# Fitting an antibody to the S1 domain of NusA

The target is the S1 motif domain of NusA, a transcription termination and antitermination protein from Thermus thermophilus.

Target sequence: GQVLTGVVTRVDNRGNVFVELGRGEAYLPRSEQIPTEKYHPGQRIKVYLKKVDKSAKGPSLLVSR

Starting antibody Fv: VH: QVQLVQSGAEVKKPGSSVKVSCKASGGTSSNYAISWVRQAPGQGLEWMGWIFLVVGKTNYAQKFQGRVIITADESSNTAYMELNSLKSEDTAVYYCAKEAFFPYDSSGYGWVAALDIWGQGTMVTVSS VL: DIVLTQTPLSLPVSLGDQASISCRSSQSLLDSDDLSAIHWYLQKPGQSPKLLIYKISNRFSGVPDRFSGSGSGTDFTLKISRVEAEDLGVYFCSQTDEGFSSTFGAGTKLELK

Co-folded model of the target and the binder:
């Protein structure tokens, strides 16, 4: 677990956020977001790395706010 | 207020490569996403790919996958598009354009993009 | 694999005419799980394209109110209520998806008779 800075590259129709960390793409699900915050593409955010899923088909990193 | 300024025209031989630059200036943020779009003489517009400048994340159109390389230099706010193995069909004006992001609807979920600011274009001519 | 079909490819007009340009998408925006949007651009002779309309019907900053966009599903329309000389050029529709990939129509040239 560590704090990393990334850039939001996509927000899907359910509000899940995808963050590019340089080392890989990370997933920020709604359950791990701060409810009063809005996220948009291009936004630089700090995230906490919770899990690395080496076998994942999508983003291999799970992050939290 | 953002401006995109591209490198000058190029004349290239078939089989060579070209690298076009696109410098962003005049904005208050360095977190740009830049698309590349080309237009052959008398033809329409063809999207090639995009890059997020700060993190270097790219996405390429299937047609150009394997021939185009889009890169960025964050310190100078410059994006680059390199097209390899040039053919006469690659003769075109190459534009860079900035992505503008809009909420899909009032729900606050989902975002879509349009190209709001365009560079002046770079003519690349491929001839023997 | 989205294809946008614009009609007509050439639209001769007189100044003051109403003009209507159609864009048909091979994939319905109503039935897609992925988010997508239709936009309109104008490329005047010798110039770079400029954004006119985003998300079907929203005029971009500085675009006169004589331009309007409408549509849903697969069928989208750009209308110009009274054509002025500065409106001449090639109009492109575009569809972007959730990953911000873009597709362009072939263009409609608005030109004087």

The site spans several strands, the neighbouring loops and a helical residue. Binder residues carry H: (heavy) or L: (light) and are numbered sequentially along each chain; target residues have no prefix. All structures and binding outcomes here come from computer models, and none is measured. Each design modifies the baseline, the best design so far.

## Design 1: H:S30->Y

Problem: H:S30 lies in CDR-H1 of a starting antibody that has no reliable pose. Which binds more strongly, the tyrosine variant or the baseline?

Solution: Neither; they are predicted to be about equivalent. The pose remains uncertain, and the baseline stays.

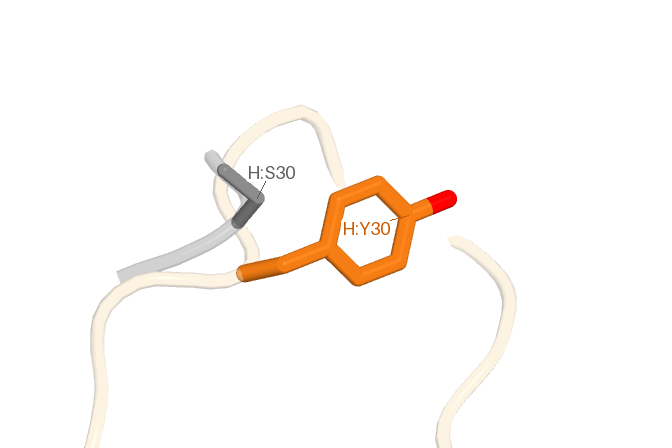
H:S30->Y, with no target residue near enough to draw; close-ups show the old side chain in gray, the new in orange and target residues in blue. Here and below, any dashes link polar atoms that lie close in one sampled model; the description keeps to bonds found in a majority of the models.

## Design 2: L:G99->H

Problem: L:G99, in CDR-L3, has no contacts we can trust yet. How does histidine look for binding?

Solution: Promising: predicted binding improves, and this becomes the baseline. L:H99 lies against R10. Its ring probably gives the arginine a surface that glycine cannot offer.

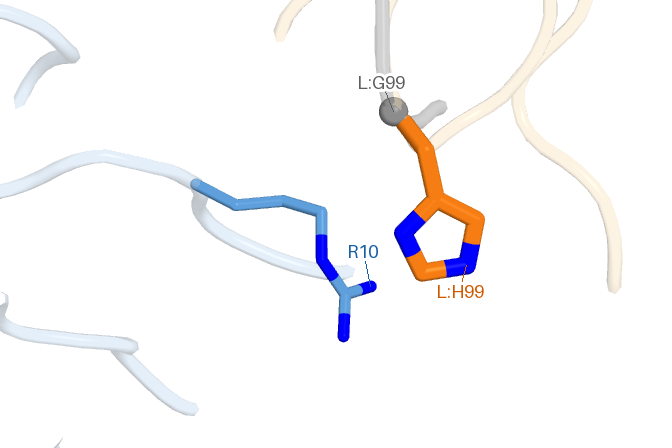
L:G99->H with target R10.

## Design 3: H:S30->Y

Problem: In the new baseline, H:S30 makes no consistent target contact. Is tyrosine bad news here?

Solution: Neither good nor bad, by prediction. H:F52 gains contact with P41, but the tyrosine finds no stable partner and is not kept.

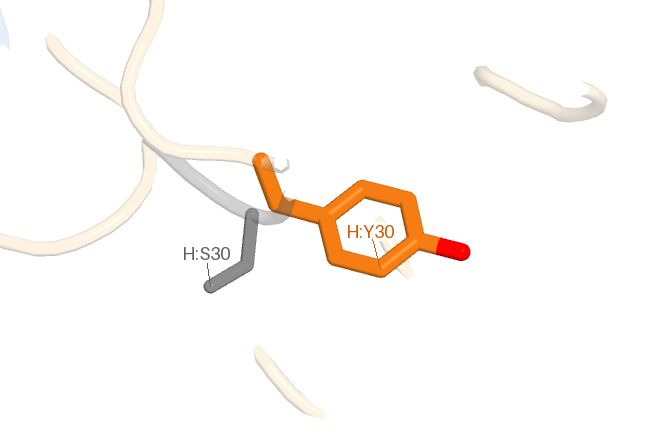
H:S30->Y, with no target residue within drawing range.

## Design 4: H:S30->Y + H:N31->D

Problem: H:S30 has no regular partner, while H:N31 rests on G42 and hydrogen-bonds to its backbone. What does changing both do to binding strength?

Solution: Predicted strength increases, and both substitutions are kept. H:Y30 now covers H40, G42 and Q43, while H:D31 stays against G42 with a backbone-to-backbone hydrogen bond. H:F52 gains P41 and G42, and H:F101 gains H40. Since tyrosine alone changes little, aspartate may seat the loop so that the ring can reach, although aspartate alone is untested.

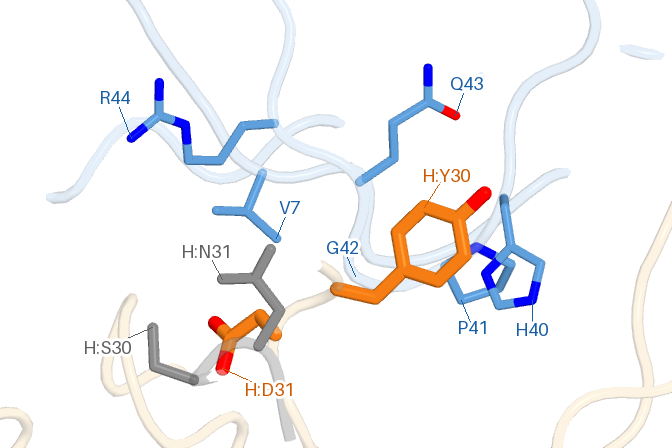
H:S30->Y + H:N31->D with V7, H40, P41, G42, Q43 and R44.

## Design 5: H:V55->T

Problem: H:V55, in CDR-H2, sits against V7 and E20. Is threonine harmful or helpful?

Solution: Very harmful, the prediction suggests, so valine stays. The antibody loses its defined pose. Threonine has nearly the same shape but trades a methyl for a hydroxyl, which is probably costly to bury beside V7.

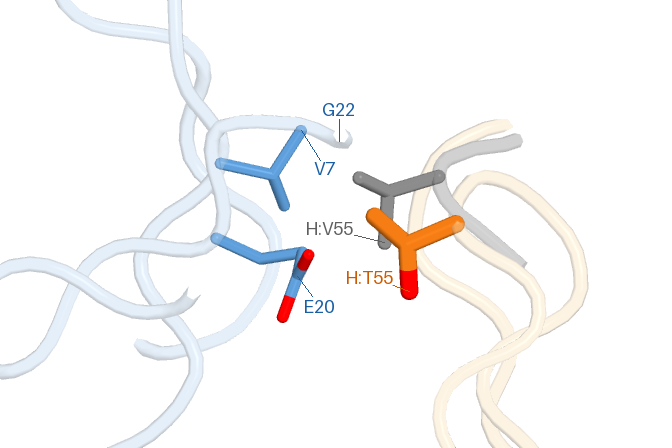
H:V55->T with V7, E20 and G22.

## Design 6: H:D31->N + H:W111->H

Problem: H:D31 bonds to G42. H:W111, in CDR-H3, covers V11, H40 and P41 and hydrogen-bonds to the Y39 backbone. How does this variant rank against the baseline?

Solution: The baseline is predicted to bind far more strongly and stays. No dependable pose emerges. Histidine likely cannot fill the tryptophan's space, but the simultaneous change at H:D31 prevents assigning blame.

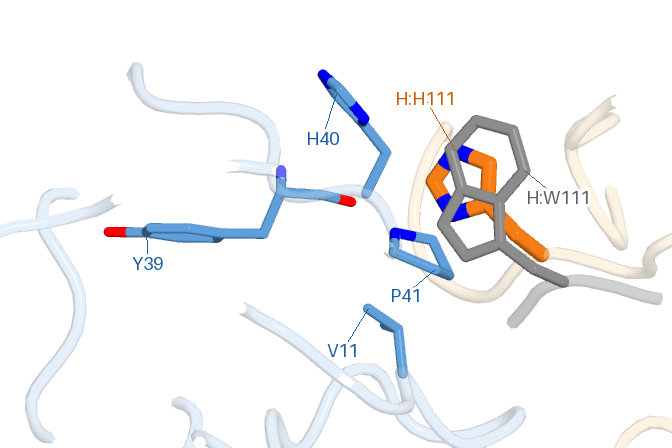
H:W111->H with V11, Y39, H40 and P41.

## Design 7: H:V54->S

Problem: H:V54, in CDR-H2, has no lasting contact with the target. How does serine look?

Solution: Promising: modelled binding improves, and serine is carried forward. H:S54 hydrogen-bonds to R44, which also gains a salt bridge with framework residue H:E74. A small polar side chain plausibly accommodates this arginine better than valine does.

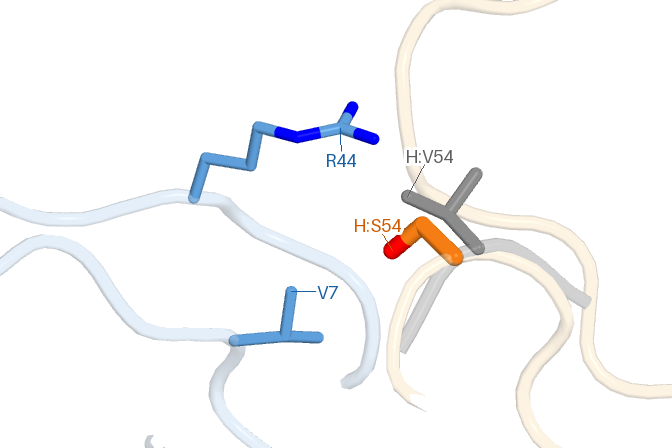
H:V54->S with V7 and R44.

## Design 8: H:F52->K + H:F101->L

Problem: H:F52, in CDR-H2, touches T9, P41 and G42; H:F101, in CDR-H3, touches H40 and P41. Is replacing both bad news?

Solution: Yes, very bad news for predicted binding, and the pair is dropped. The model cannot place the antibody with confidence. Flat rings probably suit the surface around P41, though either substitution could be responsible.

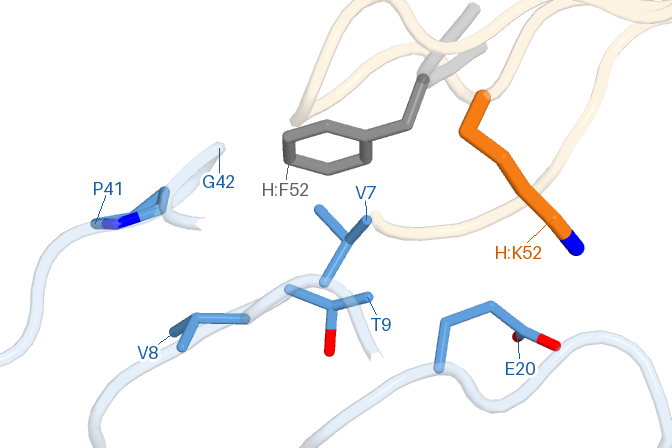
H:F52->K with V7, V8, T9, E20, P41 and G42.

## Design 9: H:D31->N + H:F101->Y

Problem: H:D31 pairs with the G42 backbone, and H:F101 leans on H40 and P41. What is the impact of these two conservative substitutions?

Solution: Computed binding strength falls sharply, so the baseline stands. H:N31 touches G42 without the hydrogen bond, H:Y101 retains only P41, and H:Y30 loses H40, G42 and Q43. A new salt bridge from L:E98 to R10 does not compensate. Either change may unseat CDR-H1.

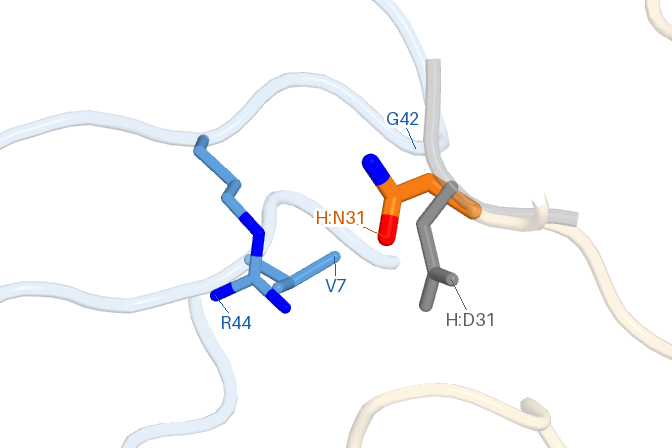
H:D31->N with V7, G42 and R44.

## Design 10: H:G110->S

Problem: H:G110, in CDR-H3, shares a backbone-to-backbone hydrogen bond with D12. Is serine harmful or helpful?

Solution: Neither, according to the prediction, so glycine stays. H:S110 also bonds to the D12 backbone. New hydrogen bonds link H:S107 to K38 and L:H99 to R10, yet bring no clear benefit; the contacts do not explain why.

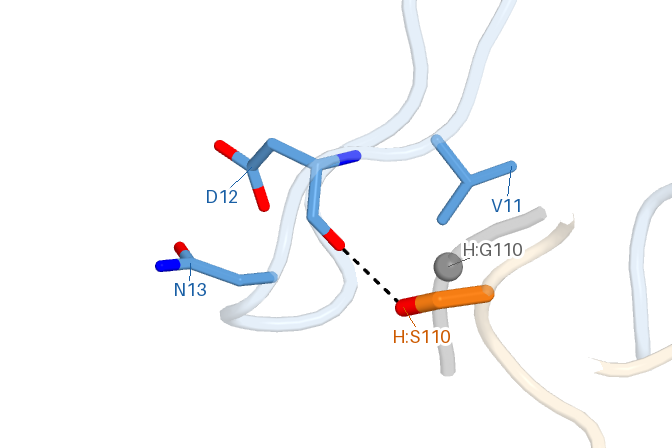
H:G110->S with V11, D12 and N13.

## Design 11: H:F52->Y + L:F100->W

Problem: H:F52 contacts T9, P41 and G42, and L:F100, in CDR-L3, also meets P41. Which binds more strongly, the version with larger aromatics or the baseline?

Solution: The baseline, by a wide predicted margin, and it is retained. The variant has no settled pose. One or both larger side chains may crowd the space around P41.

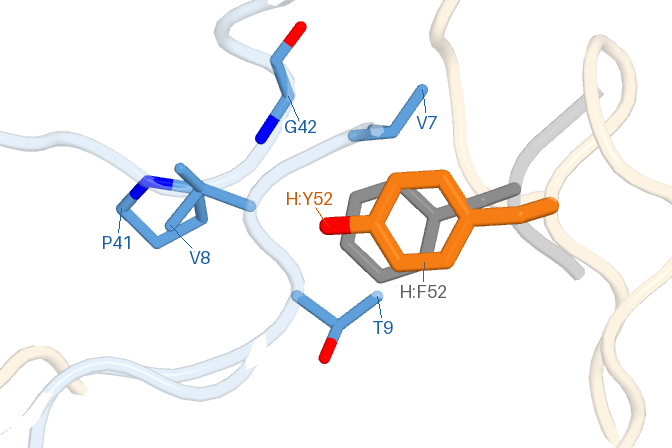
H:F52->Y with V7, V8, T9, P41 and G42.

## Design 12: H:D31->E + H:G110->A

Problem: H:D31 and H:G110 make main-chain hydrogen bonds with G42 and D12, respectively. How does slightly enlarging each look?

Solution: Poor; predicted binding deteriorates greatly, and neither is kept. H:E31 has no consistent contact, and H:A110 only grazes V11 and D12. H:Y30 trades its three partners for R44, while L:E98 forms a salt bridge with R10. Keeping the negative charge appears insufficient, although alanine may share the blame.

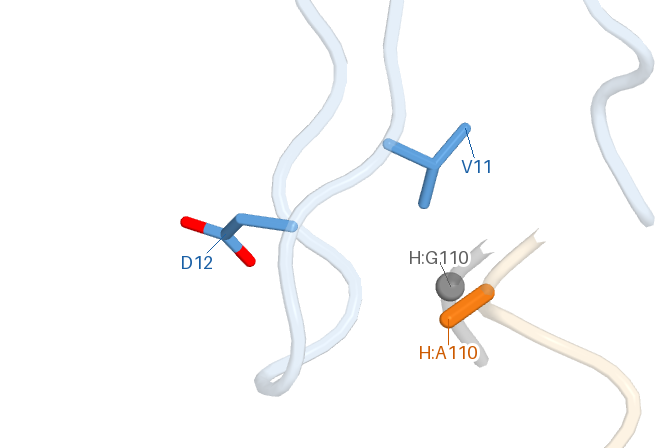
H:G110->A with V11 and D12.

## Design 13: H:D31->R + H:F52->L

Problem: H:D31 and H:F52 both touch G42, and the phenylalanine also reaches T9 and P41. Are these substitutions bad news?

Solution: Yes, predicted binding is much weaker, and both are discarded. H:R31 finds no firm contact, H:L52 keeps only T9, and H:Y30 again loses its partners, though H:K57 gains a salt bridge with E20. Arginine may be unwelcome near R44, and leucine may cover too little surface.

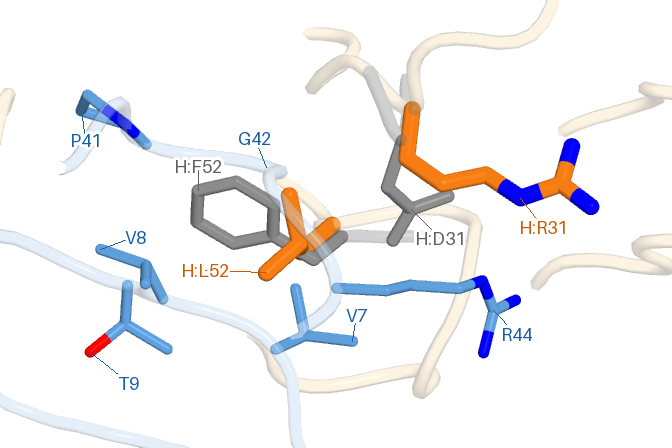
H:D31->R + H:F52->L with V7, V8, T9, P41, G42 and R44.

## Design 14: H:Y30->S + H:S54->T

Problem: H:Y30 lies across H40, G42 and Q43, and H:S54 hydrogen-bonds to R44. What does this pair do to binding strength?

Solution: Predicted strength decreases, so the baseline holds. H:S30 has no stable contact, and H:T54 merely brushes V7. H:F52 loses P41 and G42, and H:F101 loses H40. The tyrosine may brace these rings, but threonine's effect cannot be separated out.

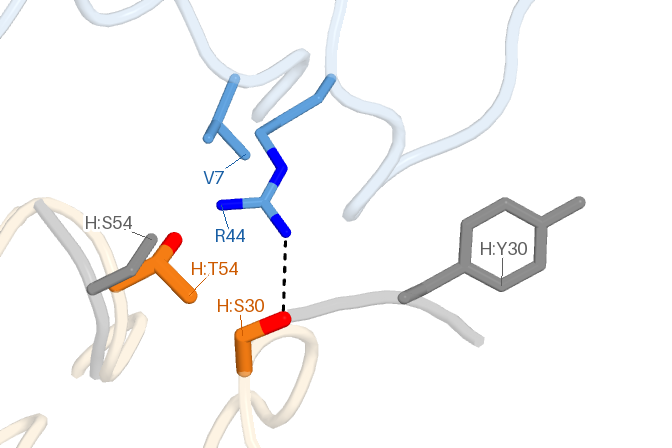
H:Y30->S + H:S54->T with V7 and R44, the old binder overlaid on the new pose.

## Design 15: H:G110->S + L:F100->Y

Problem: H:G110 bonds to the D12 backbone, and L:F100 rests on P41. Is this combination harmful or helpful?

Solution: Helpful, by prediction, and both are kept. H:S110 maintains a bond to the D12 backbone. L:Y100 keeps P41, adds R10 and hydrogen-bonds to the V11 backbone, while H:Y109 loses G15. Since serine alone makes little difference, the tyrosine's hydroxyl is the likelier source of the gain, perhaps with serine's help.

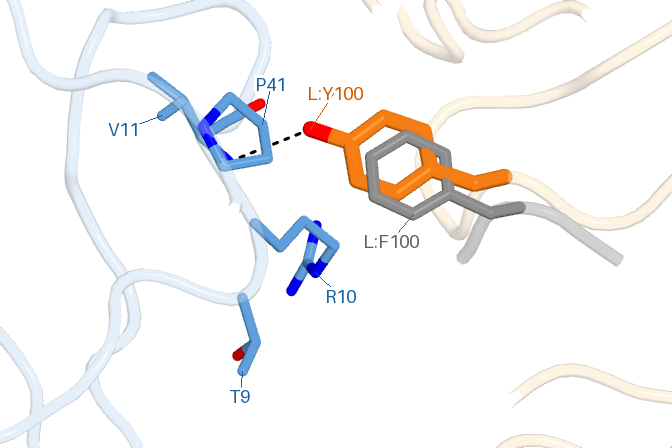
L:F100->Y with T9, R10, V11 and P41.

## What this target wants

Design 15 is the best overall, carrying H:S30->Y + H:N31->D + H:V54->S + H:G110->S + L:G99->H + L:F100->Y. It is predicted to bind far better than the start, with moderate confidence in the interface.

Final sequences: VH: QVQLVQSGAEVKKPGSSVKVSCKASGGTSYDYAISWVRQAPGQGLEWMGWIFLSVGKTNYAQKFQGRVIITADESSNTAYMELNSLKSEDTAVYYCAKEAFFPYDSSGYSWVAALDIWGQGTMVTVSS VL: DIVLTQTPLSLPVSLGDQASISCRSSQSLLDSDDLSAIHWYLQKPGQSPKLLIYKISNRFSGVPDRFSGSGSGTDFTLKISRVEAEDLGVYFCSQTDEHYSSTFGAGTKLELK

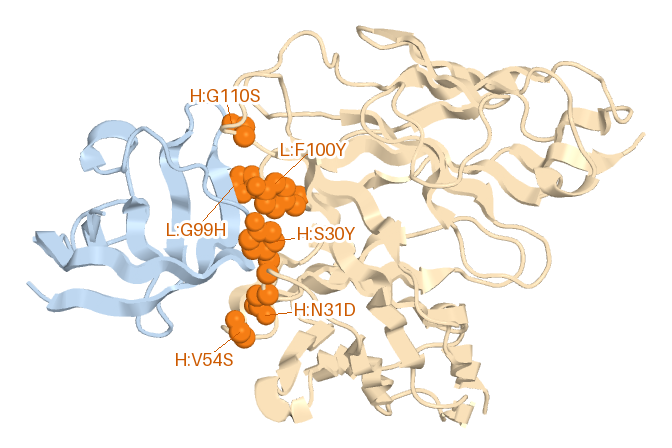
The whole final complex, with the target pale blue, the binder pale orange and side chains that differ from the start as orange spheres.

The predictions favor aromatic rings around the target's H40, P41 and G42, supplied by H:Y30, H:F52, H:F101, H:W111 and L:Y100. They favor aspartate at H:31 alongside the tyrosine, nonpolar valine at H:55 against V7, and a small polar serine at H:54, although its bond to R44 is not evident in the final model.

Hydrogen bonds reach the target backbone at V11, D12, Y39 and G42, and H:110 tolerates glycine or serine. The target's arginines find polar or acidic partners: R10 has L:E98, L:H99 and L:Y100, R44 has H:E74, and R30 has H:Y109.

The clearest thing to avoid is threonine at H:55. Every design replacing H:D31, H:F52, H:F101 or H:W111 also has much weaker predicted binding, though always with two substitutions at once. The predictions favor preserving this core, since an extra salt bridge elsewhere does not make up for disturbing it.